The target was the catalytic chain of ferredoxin-thioredoxin reductase from Sargassaceae.

Target sequence: MTLKKSESFYDCIKAMQQFAETYAKQTNTFFSLDPSITSIIITGLATYKDRYKVPLCPCRNYHNEEAEIELNYWICPCISMRERKECHCKLFVQPTESYASKSQKISLDTIYKNL

Starting antibody Fv, with heavy (HC) and light (LC) chains each numbered sequentially: VH: EVQLVESGGGLVQPGGSLRLSCAASGFAFSNHGMNWVRQAPGKGLEWVGEIKSKPDGYTTHYAESVKGRFTISRDDSKNSLYLQMNSLKTEDTAVYYCARKLGFAQAYVKKLRKGNPWGQGTTVTVSS VL: DIVMTQTPLSLSVTPGQPASISCKSSQSLQDMYGNTLLNWVLQKPGQSPQRLIYEASNRDSGVPDRFSGSGSGTDFTLKISRVEAEDVGVYYCMQSLGLPTFGQGTKLEIK

Predicted structure:
């Protein structure tokens, strides 16, 4: 008798927000100029973390999500982000790209507004 | 189901070399990192080293006690893991286990938790 | 390296009694996603080790409900609600956040 699903999802949003901010700092990458993109991607990451305990990339379609978890190519930060700093979701944007903001922070209020 | 069978243990003198093998079956070997763990007589478990899977670049890491003397390798086409042990010391005497490493995400996949992810062990005795 | 410290190092328990084993880590075992990378492993007499608990509190396949794990950060506990004869062996906590390390082990015996 718990509210684990409801609390678990919002806990996952907080965890993914913290992950994204920390990883952007570590890699010297920035969030998109459009915070709705950042919010949507963090929500997608949280949905996967809630279901599978790891954040599959929400911008890909998977034939079999558990098979992708076994392969470990597309758990955020995915292989292209790990190897080349190329996040195709535009969650992490290199500072030279036209879509880059100067921000490595995003508030929970901003994320919640896009739910 | 997951099966891991170690072989290649035996008696060897200090300074000698030995190569251990681990035959894997019952899972997609190439998708998983592998560990070597040892247990000296009457002692607890000690991690020896790891080799990561293809997606993680096949990188290896070693406990400080064996670094520079032991080399882990794998052959995904043969579902086999290896431990090359050089410059053996008496303190390397132990039962050596291979173990399938479940990455954090892989631990949540139910089919991957079936079977024992540890082998039966092979005994290495380093004695003059 | 992350140091794992177990207490007690041995337990002698009457069948049907509860048992509790503590594990403390020298640093937080929380990963970048907020998950806790602490495992419990059992080695029964004459057998290979086997995993009981992953991510501090999740039972592995086939592990009875009488085993439960708890804790976060640096402090973790394994509880057995009613010890049975088949539970005899050495229990290890193990972390996988950094290079894997084990606690010293806790030997569980039946009185």
């Amino acid at each position: 008798m718990t509210l684990k699903k409801s609390e678990s999802f919002y806990d996952c949003i907080k965890a993914m927000q913290q992950f994204a901010e920390t990883y952007a700092k570590q890699t010297n990458t920035f969030f998109s100029l459009d915070p709705s993109i950042t919010s949507i991607i963090i929500t997608g990451l949280a949905t996967y973390k809630d279901r599978y305990k790891v954040p599959l990339c929400p911008c890909r379609n998977y034939h079999n999500e558990e098979a992708e978890i076994e392969l470990n190519y597309w758990i955020c930060p995915c292989i292209s982000m790990r190897e080349r700093k190329e996040c195709h979701c535009k969650l992490f944007v290199q500072p030279t790209e036209s879509y880059a903001s100067k921000s490595q922070k995003i508030s929970l209020d901003t994320i919640y507004k896009n739910l | 189901e997951v099966q891991l069978v170690e072989s290649g243990g035996g008696l060897v003198q200090p300074g000698g070399s030995l190569r251990l093998s681990c035959a894997a079956s019952g899972f997609a070997f190439s998708n998983h990192g592998m560990n070597w763990v040892r247990q000296a007589p009457g002692k607890g478990l000690e991690w020896v080293g790891e080799i990561k899977s293809k997606p993680d670049g096949y990188t290896t890491h070693y406990a400080e006690s064996v670094k520079g003397r032991f080399t882990i390798s794998r052959d995904d086409s043969k579902n086999s893991l290896y431990l090359q042990m050089n410059s053996l010391k008496t303190e390397d005497t132990a039962v050596y286990y291979c173990a399938r490493k479940l990455g954090f995400a892989q631990a949540y996949v139910k089919k991957l938790r079936k079977g024992n992810p540890w082998g039966q062990g092979t005994t290495v005795t380093v004695s003059s | 390296d992350i140091v794992m410290t177990q207490t007690p190092l041995s337990l002698s328990v009457t069948p049907g009694q509860p048992a509790s084993i503590s594990c403390k880590s020298s640093q937080s075992l929380q990963d970048m996603y907020g998950n806790t990378l602490l495992n419990w492993v059992l080695q029964k007499p004459g057998q290979s080790p086997q995993r009981l608990i992953y991510e501090a509190s999740n039972r592995d396949s086939g592990v009875p409900d009488r085993f439960s794990g708890s804790g976060s950060g640096t402090d973790f506990t394994l509880k057995i609600s009613r010890v049975e004869a088949e539970d005899v062996g050495v229990y290890y906590c193990m972390q996988s956040l950094g290079l894997p390390t084990f606690g010293q082990g806790t030997k569980l015996e039946i009185k």

All structures and binding effects here were computed, and would need confirming by experiment.

## Round 1: HC F104E

HC F104E swapped an aromatic ring in CDR-H3 for a carboxylate. What F104 touched was unknown, because the starting design could not be placed reliably on the target.

With this change, predicted association was favored over the start, making the variant the incumbent. The binder now had a defined pose, although HC E104 only grazed target V54. Removing the ring may have mattered more than adding the charge.

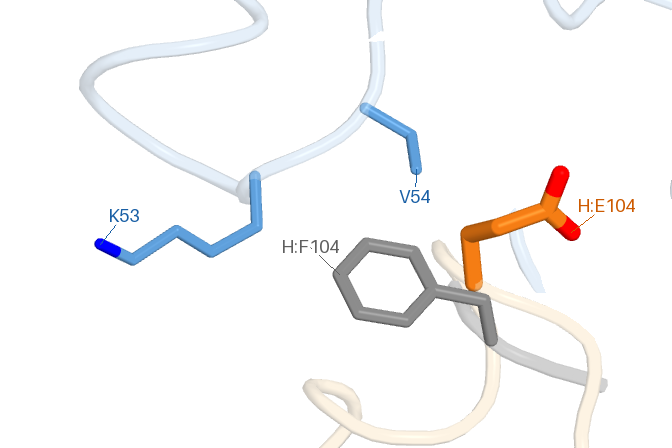
HC F104E, with the old side chain in gray, the new one in orange, and target K53 and V54 in blue. In every panel, a dashed line is a polar contact in that particular model; a bond that most other predictions lack is treated as absent in the text.

## Round 2: LC N35Q

LC N35Q lengthened a CDR-L1 amide by one methylene. The asparagine had hydrogen-bonded to target K49 and the backbone of target K53.

Applied to the incumbent, the change was predicted to be highly detrimental to binding, and it was dropped. No reliable pose emerged. Since glutamine offers the same bonding groups, the likely problem was reach.

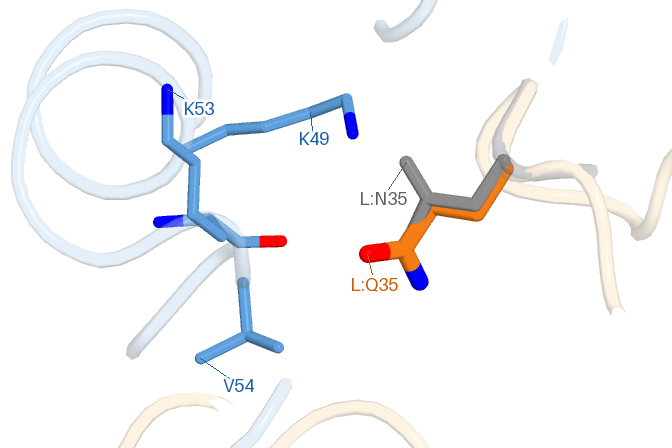
LC N35Q beside target K49, K53 and V54.

## Round 3: LC N35I

LC N35I replaced the same amide, the partner of target K49 and K53, with a branched hydrocarbon.

Owing to this change, the modelled complex weakened sharply, and the incumbent stayed. The binder's placement became uncertain. Isoleucine's side chain cannot hydrogen-bond, so it probably left both polar partners unsatisfied.

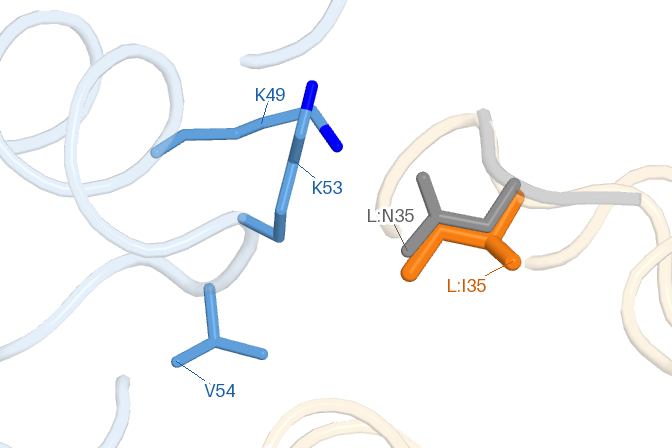
LC N35I with target K49, K53 and V54.

## Round 4: LC Y33R

LC Y33R put a flexible cation into CDR-L1. The tyrosine had nestled against target M16, F19, V54, P55, I75 and C76. It also hydrogen-bonded to the C76 backbone, while its own backbone bonded to target K49.

For the arginine variant, predicted association was strongly disfavored relative to the incumbent, so Y33 remained. There was no dependable structure to inspect, but this largely nonpolar patch presumably suited a ring much better than a charge.

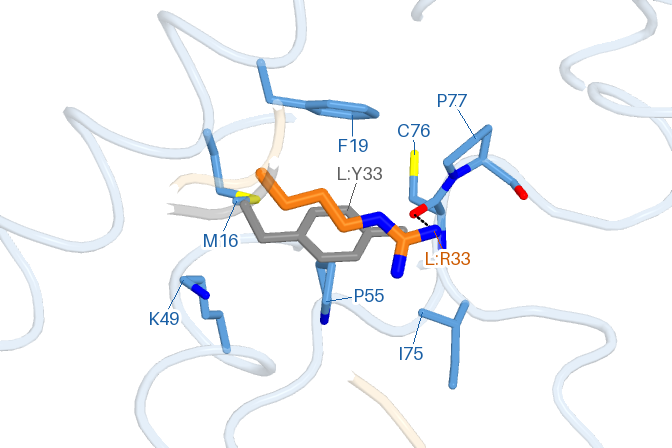
LC Y33R among target M16, F19, K49, P55, I75 and C76.

## Round 5: HC Y108F and LC N35F

HC Y108F removed the hydroxyl from a CDR-H3 residue resting against target K53. LC N35F put a ring in place of the amide bonded to target K49 and K53.

Together, the changes were predicted to harm binding severely, and neither was kept. The model gave no trustworthy pose. The earlier LC N35 variants made N35F the natural suspect, but the effect of HC Y108F could not be separated.

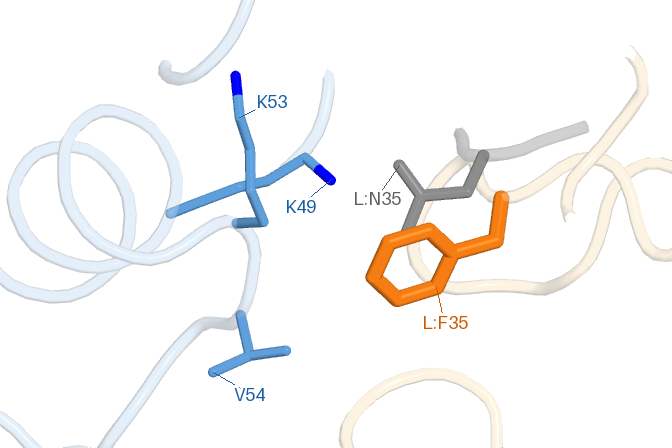
LC N35F near target K49, K53 and V54.

## Round 6: HC A105G

HC A105G removed the methyl from a CDR-H3 alanine that had packed against target V54 and I75.

As a result, the predicted complex strengthened greatly, and this variant became the incumbent. HC G105 only brushed target V54 and I69. Elsewhere, HC H32 gained a hydrogen bond and packing with target E70, and HC E104 settled against target N72, while HC K111 lost its salt bridge to E70. Glycine's small size and backbone freedom may have let the heavy-chain loops seat better.

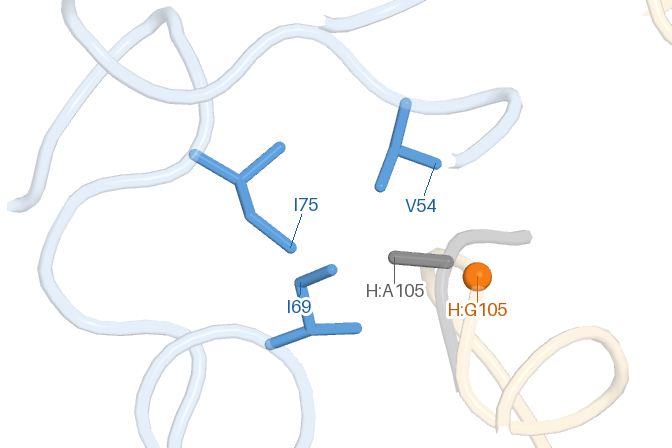
HC A105G with target V54, I69 and I75.

## Round 7: HC N31Q and HC Q106H

HC N31Q lengthened a CDR-H1 amide, and HC Q106H placed an imidazole in CDR-H3. Both original residues had packed against target E70 and hydrogen-bonded to it, with Q106 engaging its backbone.

For the binder carrying both, computed association was heavily disfavored, and the incumbent stood. No clear binding mode remained. Disturbed geometry around E70 was a plausible cause, though neither change was tested alone.

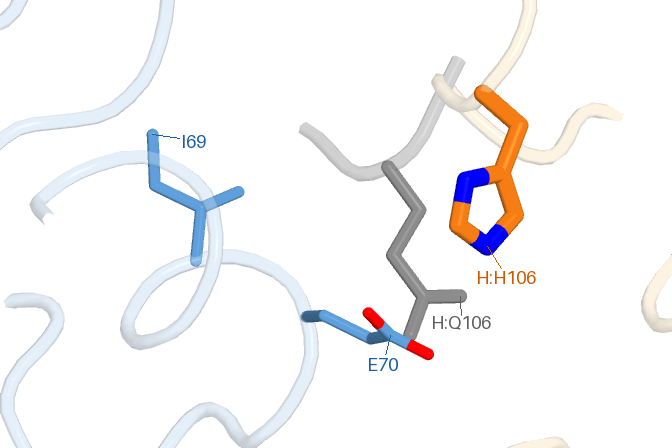
HC Q106H near target I69 and E70, with the variant overlaid on the earlier design's pose.

## Round 8: LC N35D

LC N35D kept the shape of the residue bonded to target K49 and the K53 backbone, but made it negative.

In this binder, the change was predicted to be detrimental to binding, and it was set aside. LC D35 formed a salt bridge with K49 but lost the K53 bond. HC H32 let go of target E70, and HC N31's hydrogen bond moved to that residue's backbone. Aspartate lacks asparagine's side-chain donor, and the new charge pair apparently did not compensate.

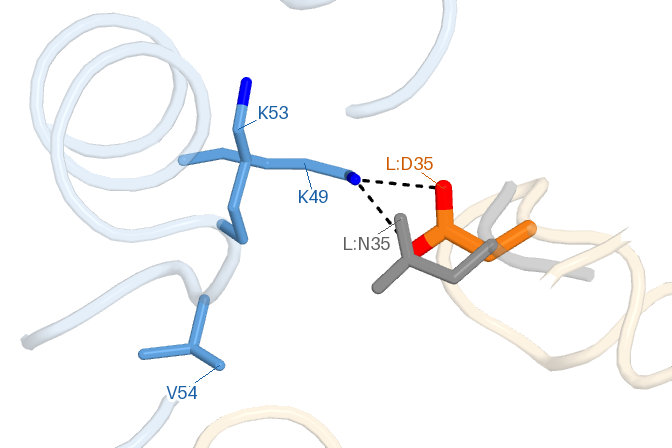
LC N35D alongside target K49, K53 and V54.

## Round 9: HC L112V and LC Y33F

HC L112V shortened a CDR-H3 side chain lying against target E70. LC Y33F removed the hydroxyl from the tyrosine that occupied the nonpolar patch and bonded to the target C76 backbone.

With both changes, the modelled complex weakened greatly, and the incumbent was retained. The pose was unresolved. Lost packing, a lost hydrogen bond or both could have been responsible.

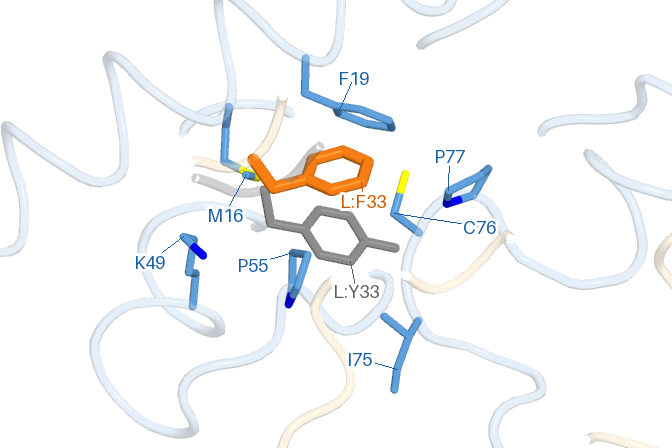
LC Y33F among target M16, F19, P55, I75 and C76.

## Round 10: HC G105S and HC Q106L

HC G105S added a side chain where glycine had skimmed target V54 and I69. HC Q106L removed the amide from a residue that packed against target E70 and bonded to its backbone.

Predicted association for this pair fell far below the incumbent's, so both were discarded. The binder shifted, leaving HC S105 just touching V54 and HC L106 without a stable partner. HC N31 lost its bond to E70, HC E104 left target N72, and LC Y33 stopped packing against V54. Either a less adaptable loop or the missing amide might have caused the movement.

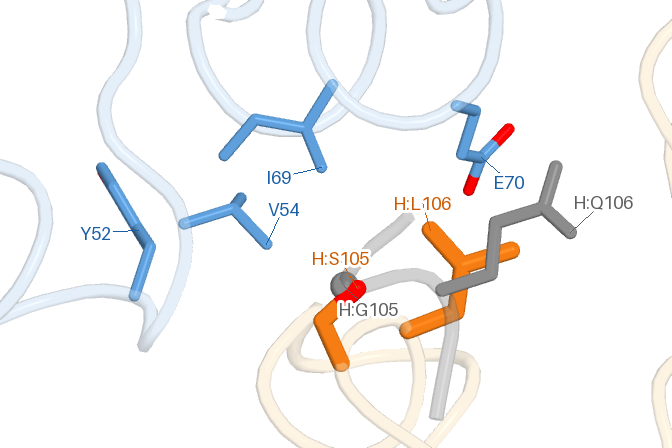
HC G105S and Q106L with target Y52, V54, I69 and E70.

## Round 11: LC Y33F

LC Y33F now came alone, preserving the ring that lay on the nonpolar patch but deleting the hydroxyl by target C76.

Even alone, it was predicted to be very damaging to binding, and tyrosine stayed. The binder could no longer be positioned with confidence. This suggested that the ring was insufficient without the hydrogen bond to the C76 backbone. It could also have explained round 9, leaving the effect of HC L112V unknown.

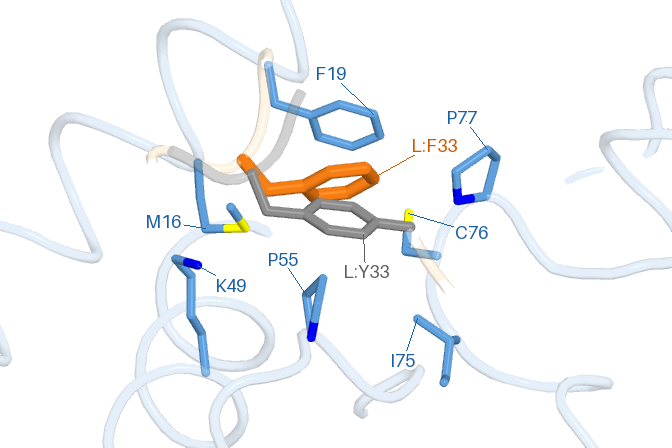
LC Y33F beside target F19, K49, P55, C76 and P77.

## Round 12: HC E104P and LC M32I

HC E104P replaced the glutamate resting on target N72 with proline. LC M32I introduced a branched side chain in CDR-L1, where methionine had contacted target F19.

Owing to these changes, the computed complex strengthened, and both entered the new incumbent. LC I32 packed against target F19 and T22, HC P104 lightly touched target V54, I69 and I75, and HC K111 regained its salt bridge to target E70. Proline may have steadied the loop while isoleucine broadened the packing, but their contributions were not isolated.

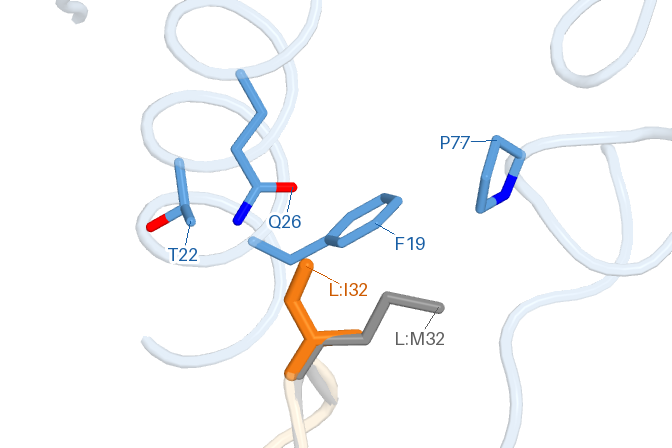
LC M32I with target F19, T22, Q26 and P77.

## Round 13: HC Q106R

HC Q106R substituted a longer, positive side chain for the glutamine that leaned on target E70 and bonded to its backbone.

For this variant, predicted association was disfavored relative to the incumbent, so glutamine was kept. HC R106 bonded to the backbones of target I69 and E70 and packed against E70 and N72, but made no salt bridge. HC N31 meanwhile lost its hold on E70, suggesting that arginine's contacts came at a neighbor's expense.

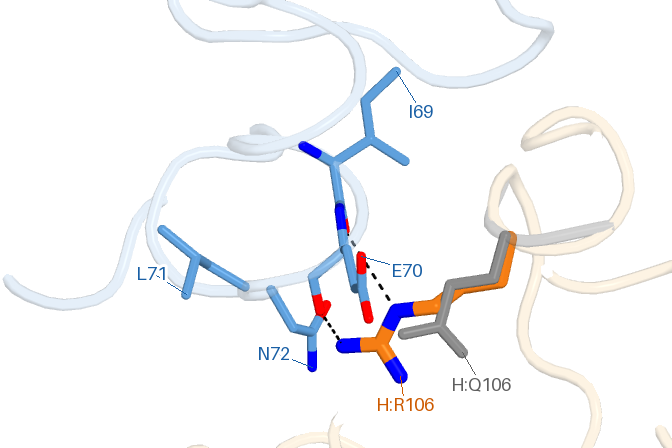
HC Q106R near target I69, E70, L71 and N72.

## Round 14: HC P104Y

HC P104Y put an aromatic side chain where proline had made glancing contact with target V54, I69 and I75.

Applied to the incumbent, it was predicted to impair binding greatly, and it was rejected. HC Y104 merely grazed V54, while HC N31 lost its hydrogen bond to target E70 and HC H32 lost both its bond and packing there. In line with round 1, aromatic bulk here seemed to hinder seating of the heavy chain.

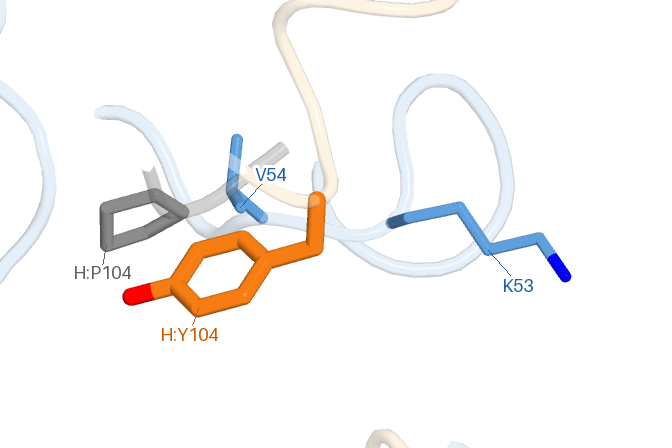
HC P104Y beside target K53 and V54, with the old binder overlaid on the new pose.

## What the predictions favored

The best design was the round 12 incumbent, carrying HC F104P, HC A105G and LC M32I relative to the start. It had a confidently modelled interface and was predicted to bind far better than the starting Fv.

Its sequence: VH: EVQLVESGGGLVQPGGSLRLSCAASGFAFSNHGMNWVRQAPGKGLEWVGEIKSKPDGYTTHYAESVKGRFTISRDDSKNSLYLQMNSLKTEDTAVYYCARKLGPGQAYVKKLRKGNPWGQGTTVTVSS VL: DIVMTQTPLSLSVTPGQPASISCKSSQSLQDIYGNTLLNWVLQKPGQSPQRLIYEASNRDSGVPDRFSGSGSGTDFTLKISRVEAEDVGVYYCMQSLGLPTFGQGTKLEIK

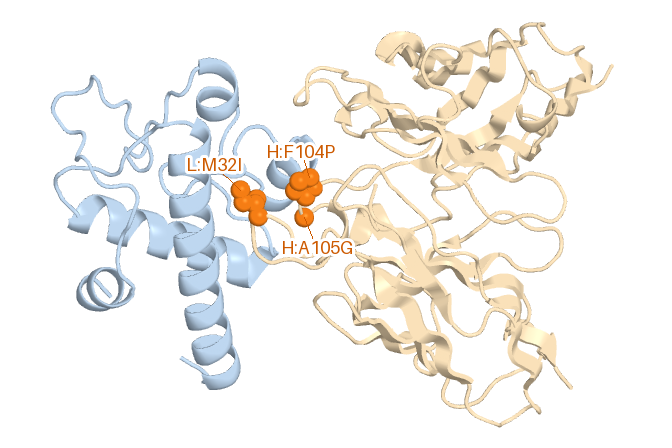
The final complex, with the target in pale blue, the binder in pale orange, and side chains differing from the start as orange spheres.

On the light chain, the predictions favored tyrosine at 33, with its ring on the target's nonpolar patch and its hydroxyl at the C76 backbone. They also favored asparagine at LC 35, bridging target K49 and K53. Isoleucine at LC 32 supplied packing against target F19 and T22, though it was tested only alongside HC P104.

On the heavy chain, they favored a cluster around target E70: hydrogen bonds from HC N31, H32 and Q106, positive charge from K111, and aliphatic packing from L112. HC P55, Y108 and V109 added packing against target Y73, K53 and E66, respectively. Glycine at HC 105 and a nonaromatic residue at HC 104 were preferred despite making little direct contact.

The predictions argued against aromatic bulk at HC 104, losing the LC Y33 hydroxyl, altering the length or polarity of LC N35, and adding charges that traded away existing hydrogen bonds.